Mutational analysis of a minibinder against a Nudix hydrolase domain

The target is a Nudix hydrolase domain-containing protein. The binding site spans helices, strands and loops, and presents hydrophobic, acidic and basic side chains to a 92-residue minibinder.

Target sequence: MTDVFSAGVLLYRRGEAGIEVLLGHMGGPLWAKKDASAWSIPKGEYRPDEEAARAAAAREFTEELGLPAPGGDWVELGDVRYGSGGRRKTLTVWAAEGDLNPDEIVPGTFDMEWPPRSGKIAAFPEIDRAAWFDPLTAQDKLGKGQRPFLTRLTEHLG

Starting binder sequence: EFSITIRASRDPGSDRIQYEVELRDRDTGESQVARMSGSARSRRSRRLRRIAEVAILLALILRDDERRREALREIARLFGPDDDELFDAFLR

Modelled complex:
Amino acid sequence: MTDVFSAGVLLYRRGEAGIEVLLGHMGGPLWAKKDASAWSIPKGEYRPDEEAARAAAAREFTEELGLPAPGGDWVELGDVRYGSGGRRKTLTVWAAEGDLNPDEIVPGTFDMEWPPRSGKIAAFPEIDRAAWFDPLTAQDKLGKGQRPFLTRLTEHLG
Amino acid sequence: EFSITIRASRDPGSDRIQYEVELRDRDTGESQVARMSGSARSRRSRRLRRIAEVAILLALILRDDERRREALREIARLFGPDDDELFDAFLR
């Protein structure tokens, strides 16, 4: 049995109409025409014996968005666990209050052959856009496994 | 009956890993191949997710609905439910 650990930051802000959260849309041609369940909290894998989960969350935020992770005190929203067979995945997320301009992200890129069988290699952003959503809208945007963090955030903020 | 083959290589002095992803229909012998590359400094899980996405794209060009579904099931078996967002989006 192999455990895989990921950590992420759910950035939120208080706007005029209430709480908003920042999500990133998954890049590449497979995701380009999808919206529902195609957005994610910035997150990534880490090794717990080499790195604290909170440090990994900060690092992955910057690696995915190209912007500094927010300062201040973060609130641990806990874990979700998923996976089957001999592999379990644990995602730990912190809530962090802050602001950013989604138009300023500088995501990493990956390369793949596109179009299929063309022999042409094209570069794509890992996250092709970021946006702020109210928590109700964010429920539809997030993949199912990450949705509990929205509930935990709103319960914490009360 | 589908099989997926992944070949990885790294040129000397390069910071990139090259991947060749092959989706082969073992009943007909036909295969589809796509290439991708990524930084050796990115996390292996991120590269593996991209390999799975390439494999899904190869399956999606199959015109026969039954063969396409069979290919997607094999891809999901190999890359697994531990990438739930990816497979929820394309196997529901």

All structures are computer models, and the effects on binding are predicted from them, not measured. Each variant is compared with its parent, the best design up to that point. Mutated residues always belong to the binder, and the residues they contact belong to the target.

1. Aspartate 82, in a binder loop, is mutated to alanine. The aspartate forms a salt bridge with target Arg87 and a backbone hydrogen bond with Lys89. With this mutation, predicted binding holds steady, and the starting design remains the parent. Ala82 only grazes the two residues, which suggests that the original contacts contribute little net binding.

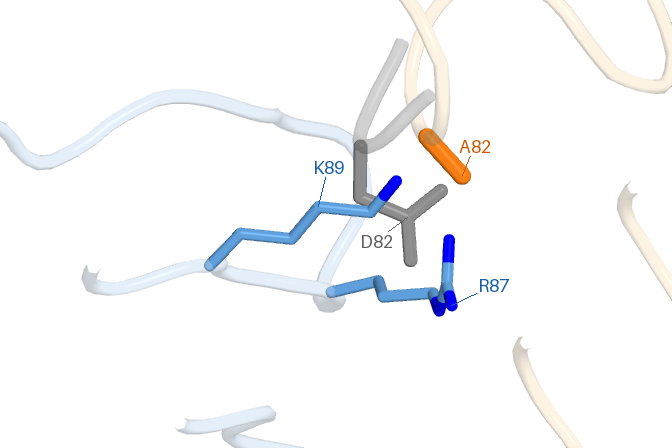
Aspartate 82 to alanine beside target Arg87 and Lys89, with the old side chain gray, the new one orange and target residues blue. Here and below, any dashes link polar atoms that lie close in one sampled model; the text follows the consensus of the predictions, so the two can differ.

2. In helix 3, glutamate 85 is mutated to alanine and phenylalanine 90 to arginine. Glu85 hydrogen-bonds to target Gln146, and Phe90 rests against Leu30, Trp31 and Lys34. Following these mutations, the binder is predicted to bind about as strongly as before, and neither is kept. Ala85 makes little contact, while Arg90 still lies against Leu30 and Trp31 but brings a positive charge near Lys34. A new salt bridge from binder Arg43 to target Glu60 may offset any cost.

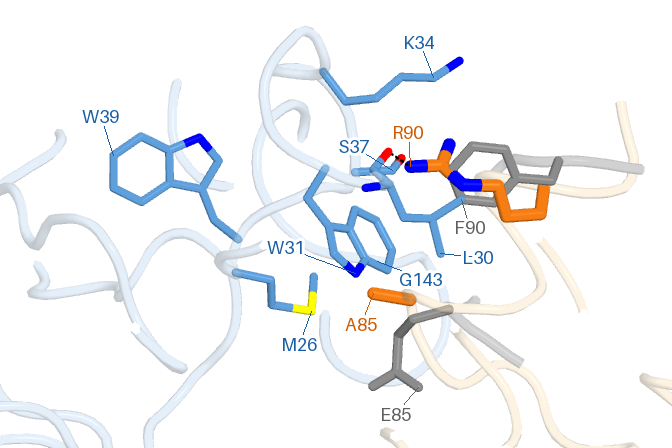
Glutamate 85 to alanine and phenylalanine 90 to arginine, with target residues including Leu30, Trp31 and Lys34.

3. Glutamine 32 in strand 3 is mutated to aspartate, and glutamate 53 in helix 1 to phenylalanine. Gln32 hydrogen-bonds to target Arg117, while Glu53 lies against Leu30 and hydrogen-bonds to Trp31. Set against the parent, this variant is predicted to be a far weaker binder and is discarded. The model yields no reliable bound arrangement. Phenylalanine cannot replace the carboxylate's hydrogen bond, but either mutation could be responsible.

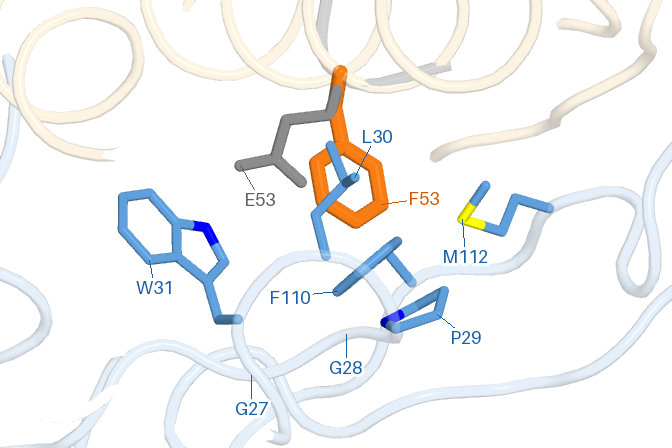
Glutamate 53 to phenylalanine, with target residues including Leu30, Trp31, Phe110 and Met112.

4. Methionine 36 in strand 3 is mutated to phenylalanine, and isoleucine 56 in helix 1 to valine. They contact target Met112 and Leu30, respectively. The double mutant is expected to bind much as the parent does, and is not retained. Both new residues keep those partners, although binder Val54 loses contact with Met112. These hydrophobic positions appear to tolerate some change in size.

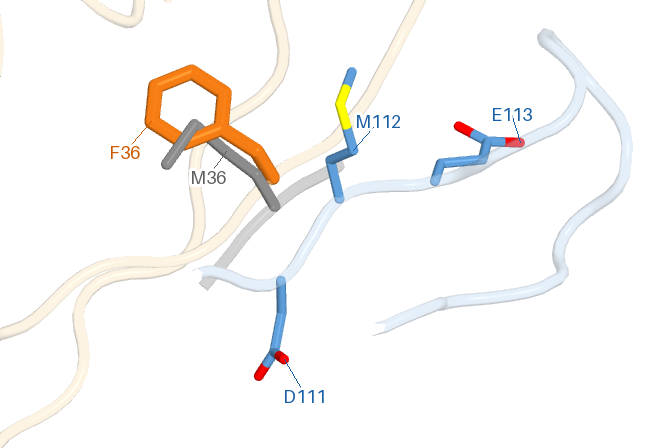
Methionine 36 to phenylalanine beside target Asp111, Met112 and Glu113.

5. Serine 45 in helix 1, which hydrogen-bonds to target Glu45, is mutated to alanine. The mutation renders the binder more potent in predicted binding, and this variant becomes the parent. Ala45 sits against Glu45, binder Ile61 gains contact with target Arg117, and binder Glu85 forms a salt bridge with target Lys43. Alanine favors helices more than serine does and may seat helix 1 better, outweighing the lost hydrogen bond.

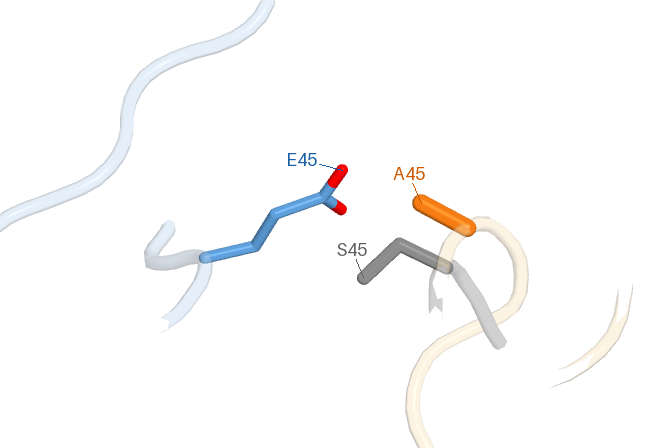
Serine 45 to alanine beside target Glu45.

6. Arginine 35 in strand 3 is mutated to lysine, and phenylalanine 90 to valine. Arg35 binds target Glu113 through backbone hydrogen bonds and a salt bridge, and also hydrogen-bonds to the Gly119 backbone. Phe90 touches Leu30, Trp31 and Lys34. With both mutations, computed binding is essentially unchanged, and the parent stands. Lys35 retains only the backbone bonds to Glu113, and Val90 reaches only Leu30. The strand pairing probably matters more than the arginine side chain, and the ring at position 90 seems dispensable.

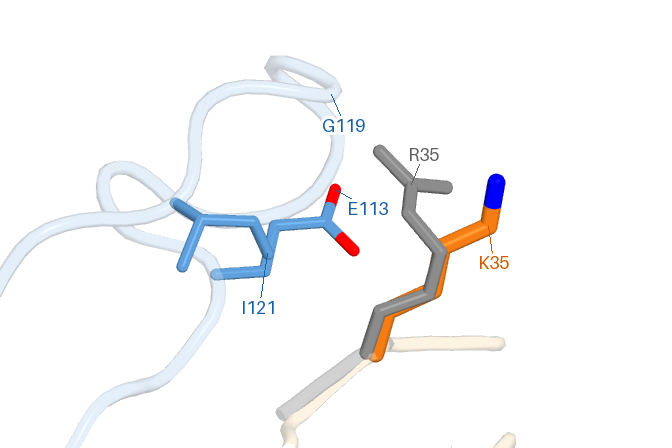
Arginine 35 to lysine, with target Glu113, Gly119 and Ile121.

7. Leucine 60 in helix 1 is mutated to methionine, and loop aspartate 83 to glycine. They only brush target Leu30 and Lys89, respectively. Following these mutations, the binder is predicted to bind more weakly, and both are dropped. Neither new residue makes a stable target contact. Binder Asp82 shifts its salt bridge from target Arg87 to Lys89 and approaches the like-charged Glu45. Glycine may loosen the loop, although an effect of the methionine cannot be excluded.

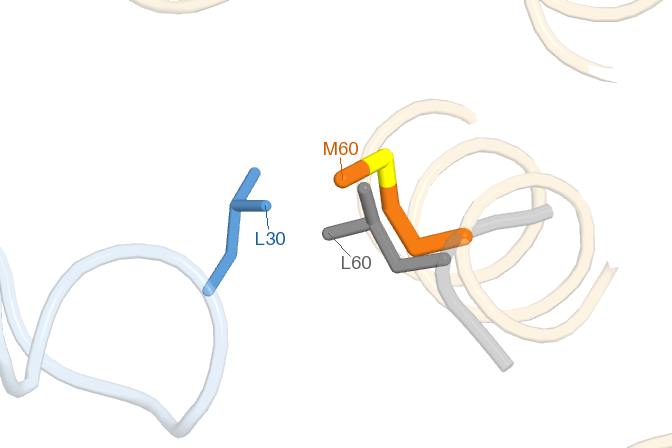
Leucine 60 to methionine near target Leu30.

8. In strand 3, alanine 34 is mutated to isoleucine and glycine 38 to valine. Ala34 scarcely reaches target Glu113, and Gly38 has no persistent target contact. Relative to the parent, this variant is a stronger binder in the model, and both mutations are carried forward. Ile34 packs against Met112 and Pro116, while Val38 stays clear of the target. Isoleucine plausibly adds hydrophobic burial, and both β-branched residues may stabilize the strand, but their contributions are not separated.

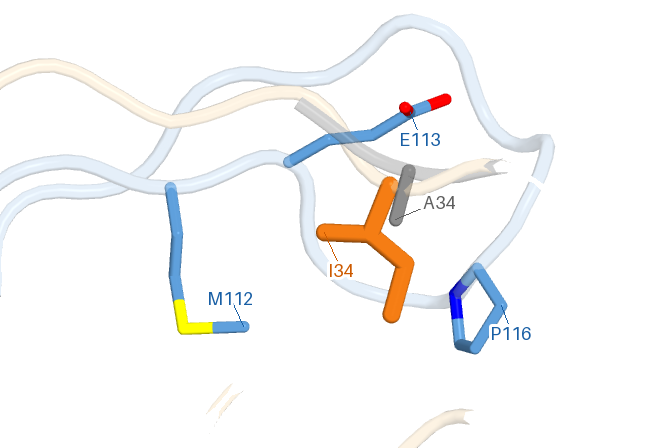
Alanine 34 to isoleucine, with target Met112, Glu113 and Pro116.

9. Glutamate 53 is mutated to leucine and aspartate 82 to serine. Glu53 contacts target Leu30 and hydrogen-bonds to Trp31, while Asp82 engages Arg87 and Lys89. The mutant is expected to bind far less avidly than the parent and is set aside. Leu53 keeps the Leu30 contact without the hydrogen bond, and Ser82 makes only glancing contacts. Because alanine was tolerated at position 82, position 53 is the likelier cause.

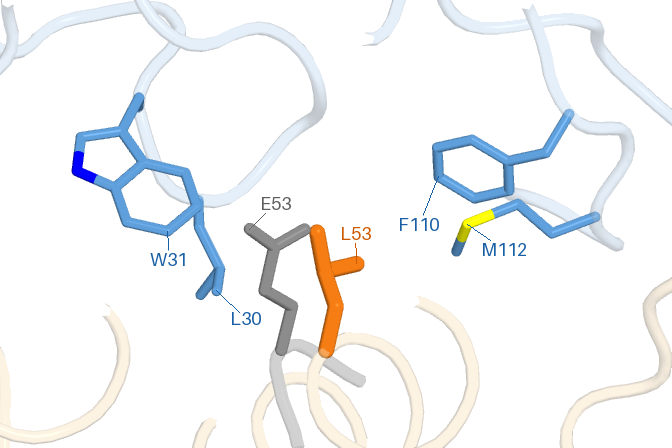
Glutamate 53 to leucine, with target Leu30, Trp31, Phe110 and Met112.

10. Loop arginine 43 is mutated to lysine. The arginine forms salt bridges with target Glu60 and Glu63, close to the like-charged Arg59. The mutation leaves the binder neither more nor less potent in predicted binding, and is not adopted. Lys43 keeps the Glu60 bridge, loses Glu63 and touches Glu45. Either basic side chain seems to suit this largely acidic patch.

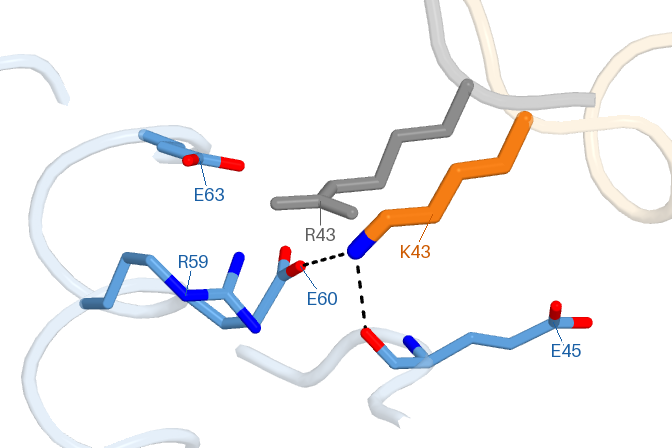
Arginine 43 to lysine, with target Glu45, Arg59, Glu60 and Glu63.

11. Isoleucine 34 is mutated to arginine, and valine 54 in helix 1 to leucine. Both contact target Met112, and Ile34 also contacts Pro116. With these mutations, predicted binding weakens, and the parent is retained. Leu54 still touches Met112, but Arg34 leaves it, approaches the positive Arg117 and forms a salt bridge with Glu113, while binder Arg35 loses its own bridge to that residue. Lost hydrophobic packing and charge repulsion could explain the result, though the larger leucine may also contribute.

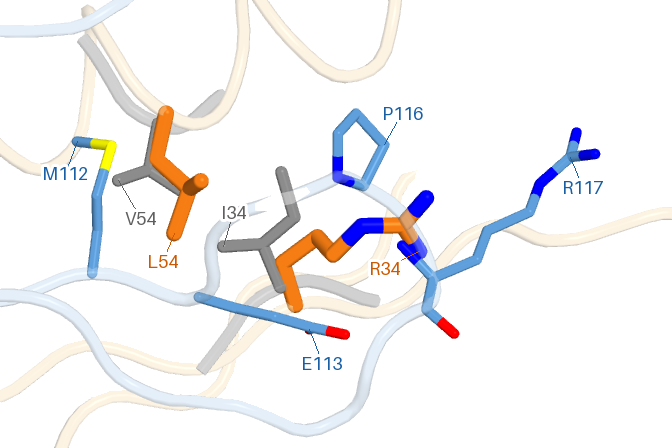
Isoleucine 34 to arginine and valine 54 to leucine, with target Met112, Glu113, Pro116 and Arg117.

12. Aspartate 83, in marginal contact with target Lys89, is mutated to serine. Following this mutation, the binder is computed to bind about as strongly as before, so the parent is unchanged. Ser83 makes no lasting target contact. The charge here appears unnecessary, so its removal alone is unlikely to explain variant 7.

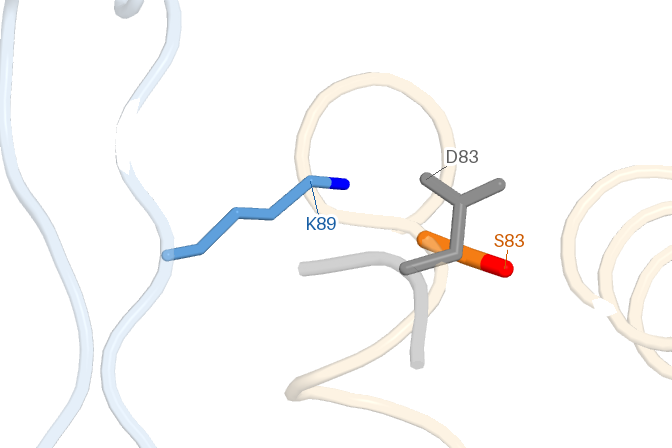
Aspartate 83 to serine near target Lys89.

13. Glutamate 53, which lies against target Leu30 and hydrogen-bonds to Trp31, is mutated to leucine on its own. Compared with the parent, this variant is predicted to be a much weaker binder and is rejected. Leu53 packs against both residues but cannot hydrogen-bond through its side chain. This mutation alone suffices for a large loss, suggesting that the polar bond to Trp31 anchors helix 1 in a way that hydrophobic contact cannot.

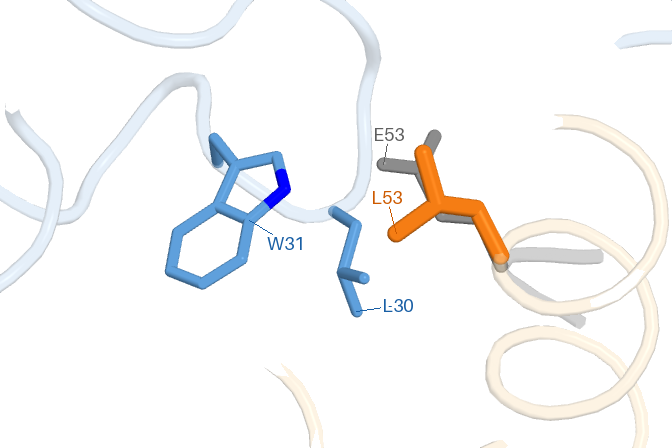
Glutamate 53 to leucine beside target Leu30 and Trp31.

14. Aspartate 82, with its salt bridge to target Arg87 and backbone hydrogen bond to Lys89, is mutated to tyrosine. The mutant is expected to bind about as well as the parent, and is not carried forward. Tyr82 preserves only the backbone bond. As with alanine, the salt bridge appears expendable.

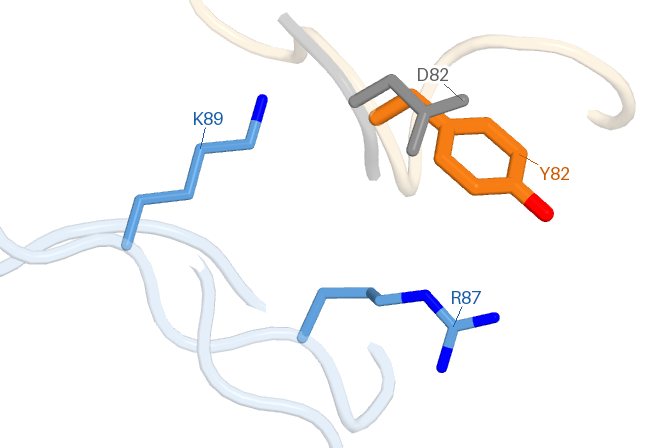
Aspartate 82 to tyrosine, with target Arg87 and Lys89.

15. Arginine 43 is mutated to tryptophan and glutamate 53 to leucine. Arg43 pairs with target Glu60 and Glu63, and Glu53 contacts Leu30 and Trp31. The mutations render the binder far less potent in predicted binding, and neither is kept. No dependable bound structure emerges. Leu53 alone already causes a large loss, so the effect of tryptophan cannot be judged.

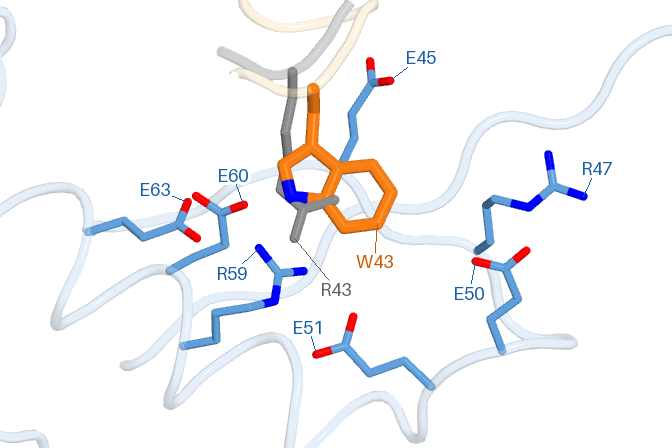
Arginine 43 to tryptophan, with target residues including Arg59, Glu60 and Glu63.

16. Loop proline 81, which rests against target Arg87, is mutated to tryptophan. With this mutation, predicted binding improves, and the variant becomes the parent. Trp81 also lies against Arg87, while binder Asp82 trades its bonds to Arg87 and Lys89 for a hydrogen bond to Ser84. Binder Arg50 gains a salt bridge with target Glu126. The broad indole may offer Arg87 a cation–π interaction, and removing proline may let the loop settle differently.

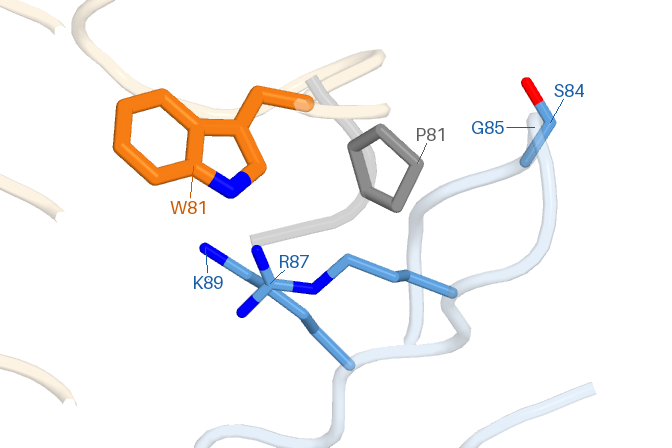
Proline 81 to tryptophan, with target Ser84, Gly85, Arg87 and Lys89.

Variant 16 is the best design overall, combining Ile34, Val38, Ala45 and Trp81. Its interface is modelled with confidence, and it is predicted to bind far better than the starting design.

Final binder sequence: EFSITIRASRDPGSDRIQYEVELRDRDTGESQVIRMSVSARSRRARRLRRIAEVAILLALILRDDERRREALREIARLFGWDDDELFDAFLR

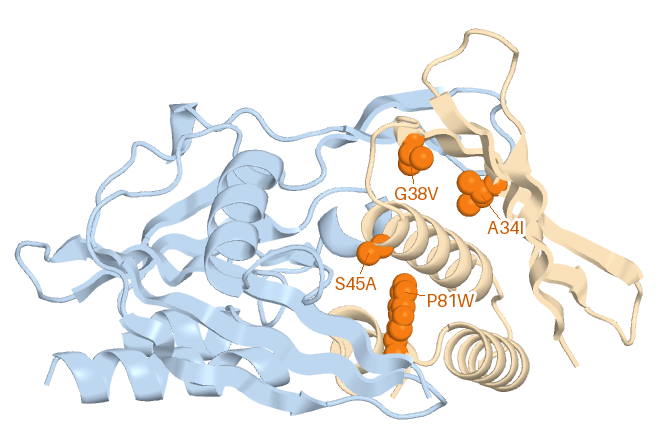
The final complex, with the target pale blue, the binder pale orange and side chains that differ from the start shown as orange spheres.

Against this target, the predictions most clearly favor glutamate at binder position 53, hydrogen-bonded to target Trp31. Around it, hydrophobic binder residues at 34, 36, 54, 56, 57 and 61 cover target Leu30, Met112, Trp114 and Pro116, while binder residues 35 and 37 pair through their backbones with target Glu113 and Asp111. Basic binder residues at 43, 46 and 50 meet target Glu60, Glu63, Glu64 and Glu126, although 46 and 50 are untested. The predictions also favor alanine at 45, tryptophan at 81 against target Arg87, and isoleucine at 34 together with valine at 38. Binder positions 82 and 90 appear permissive, and 83 accepts serine. The chief thing to avoid is a hydrophobic replacement for Glu53; the pairs Arg34 with Leu54 and Met60 with Gly83 are also disfavored.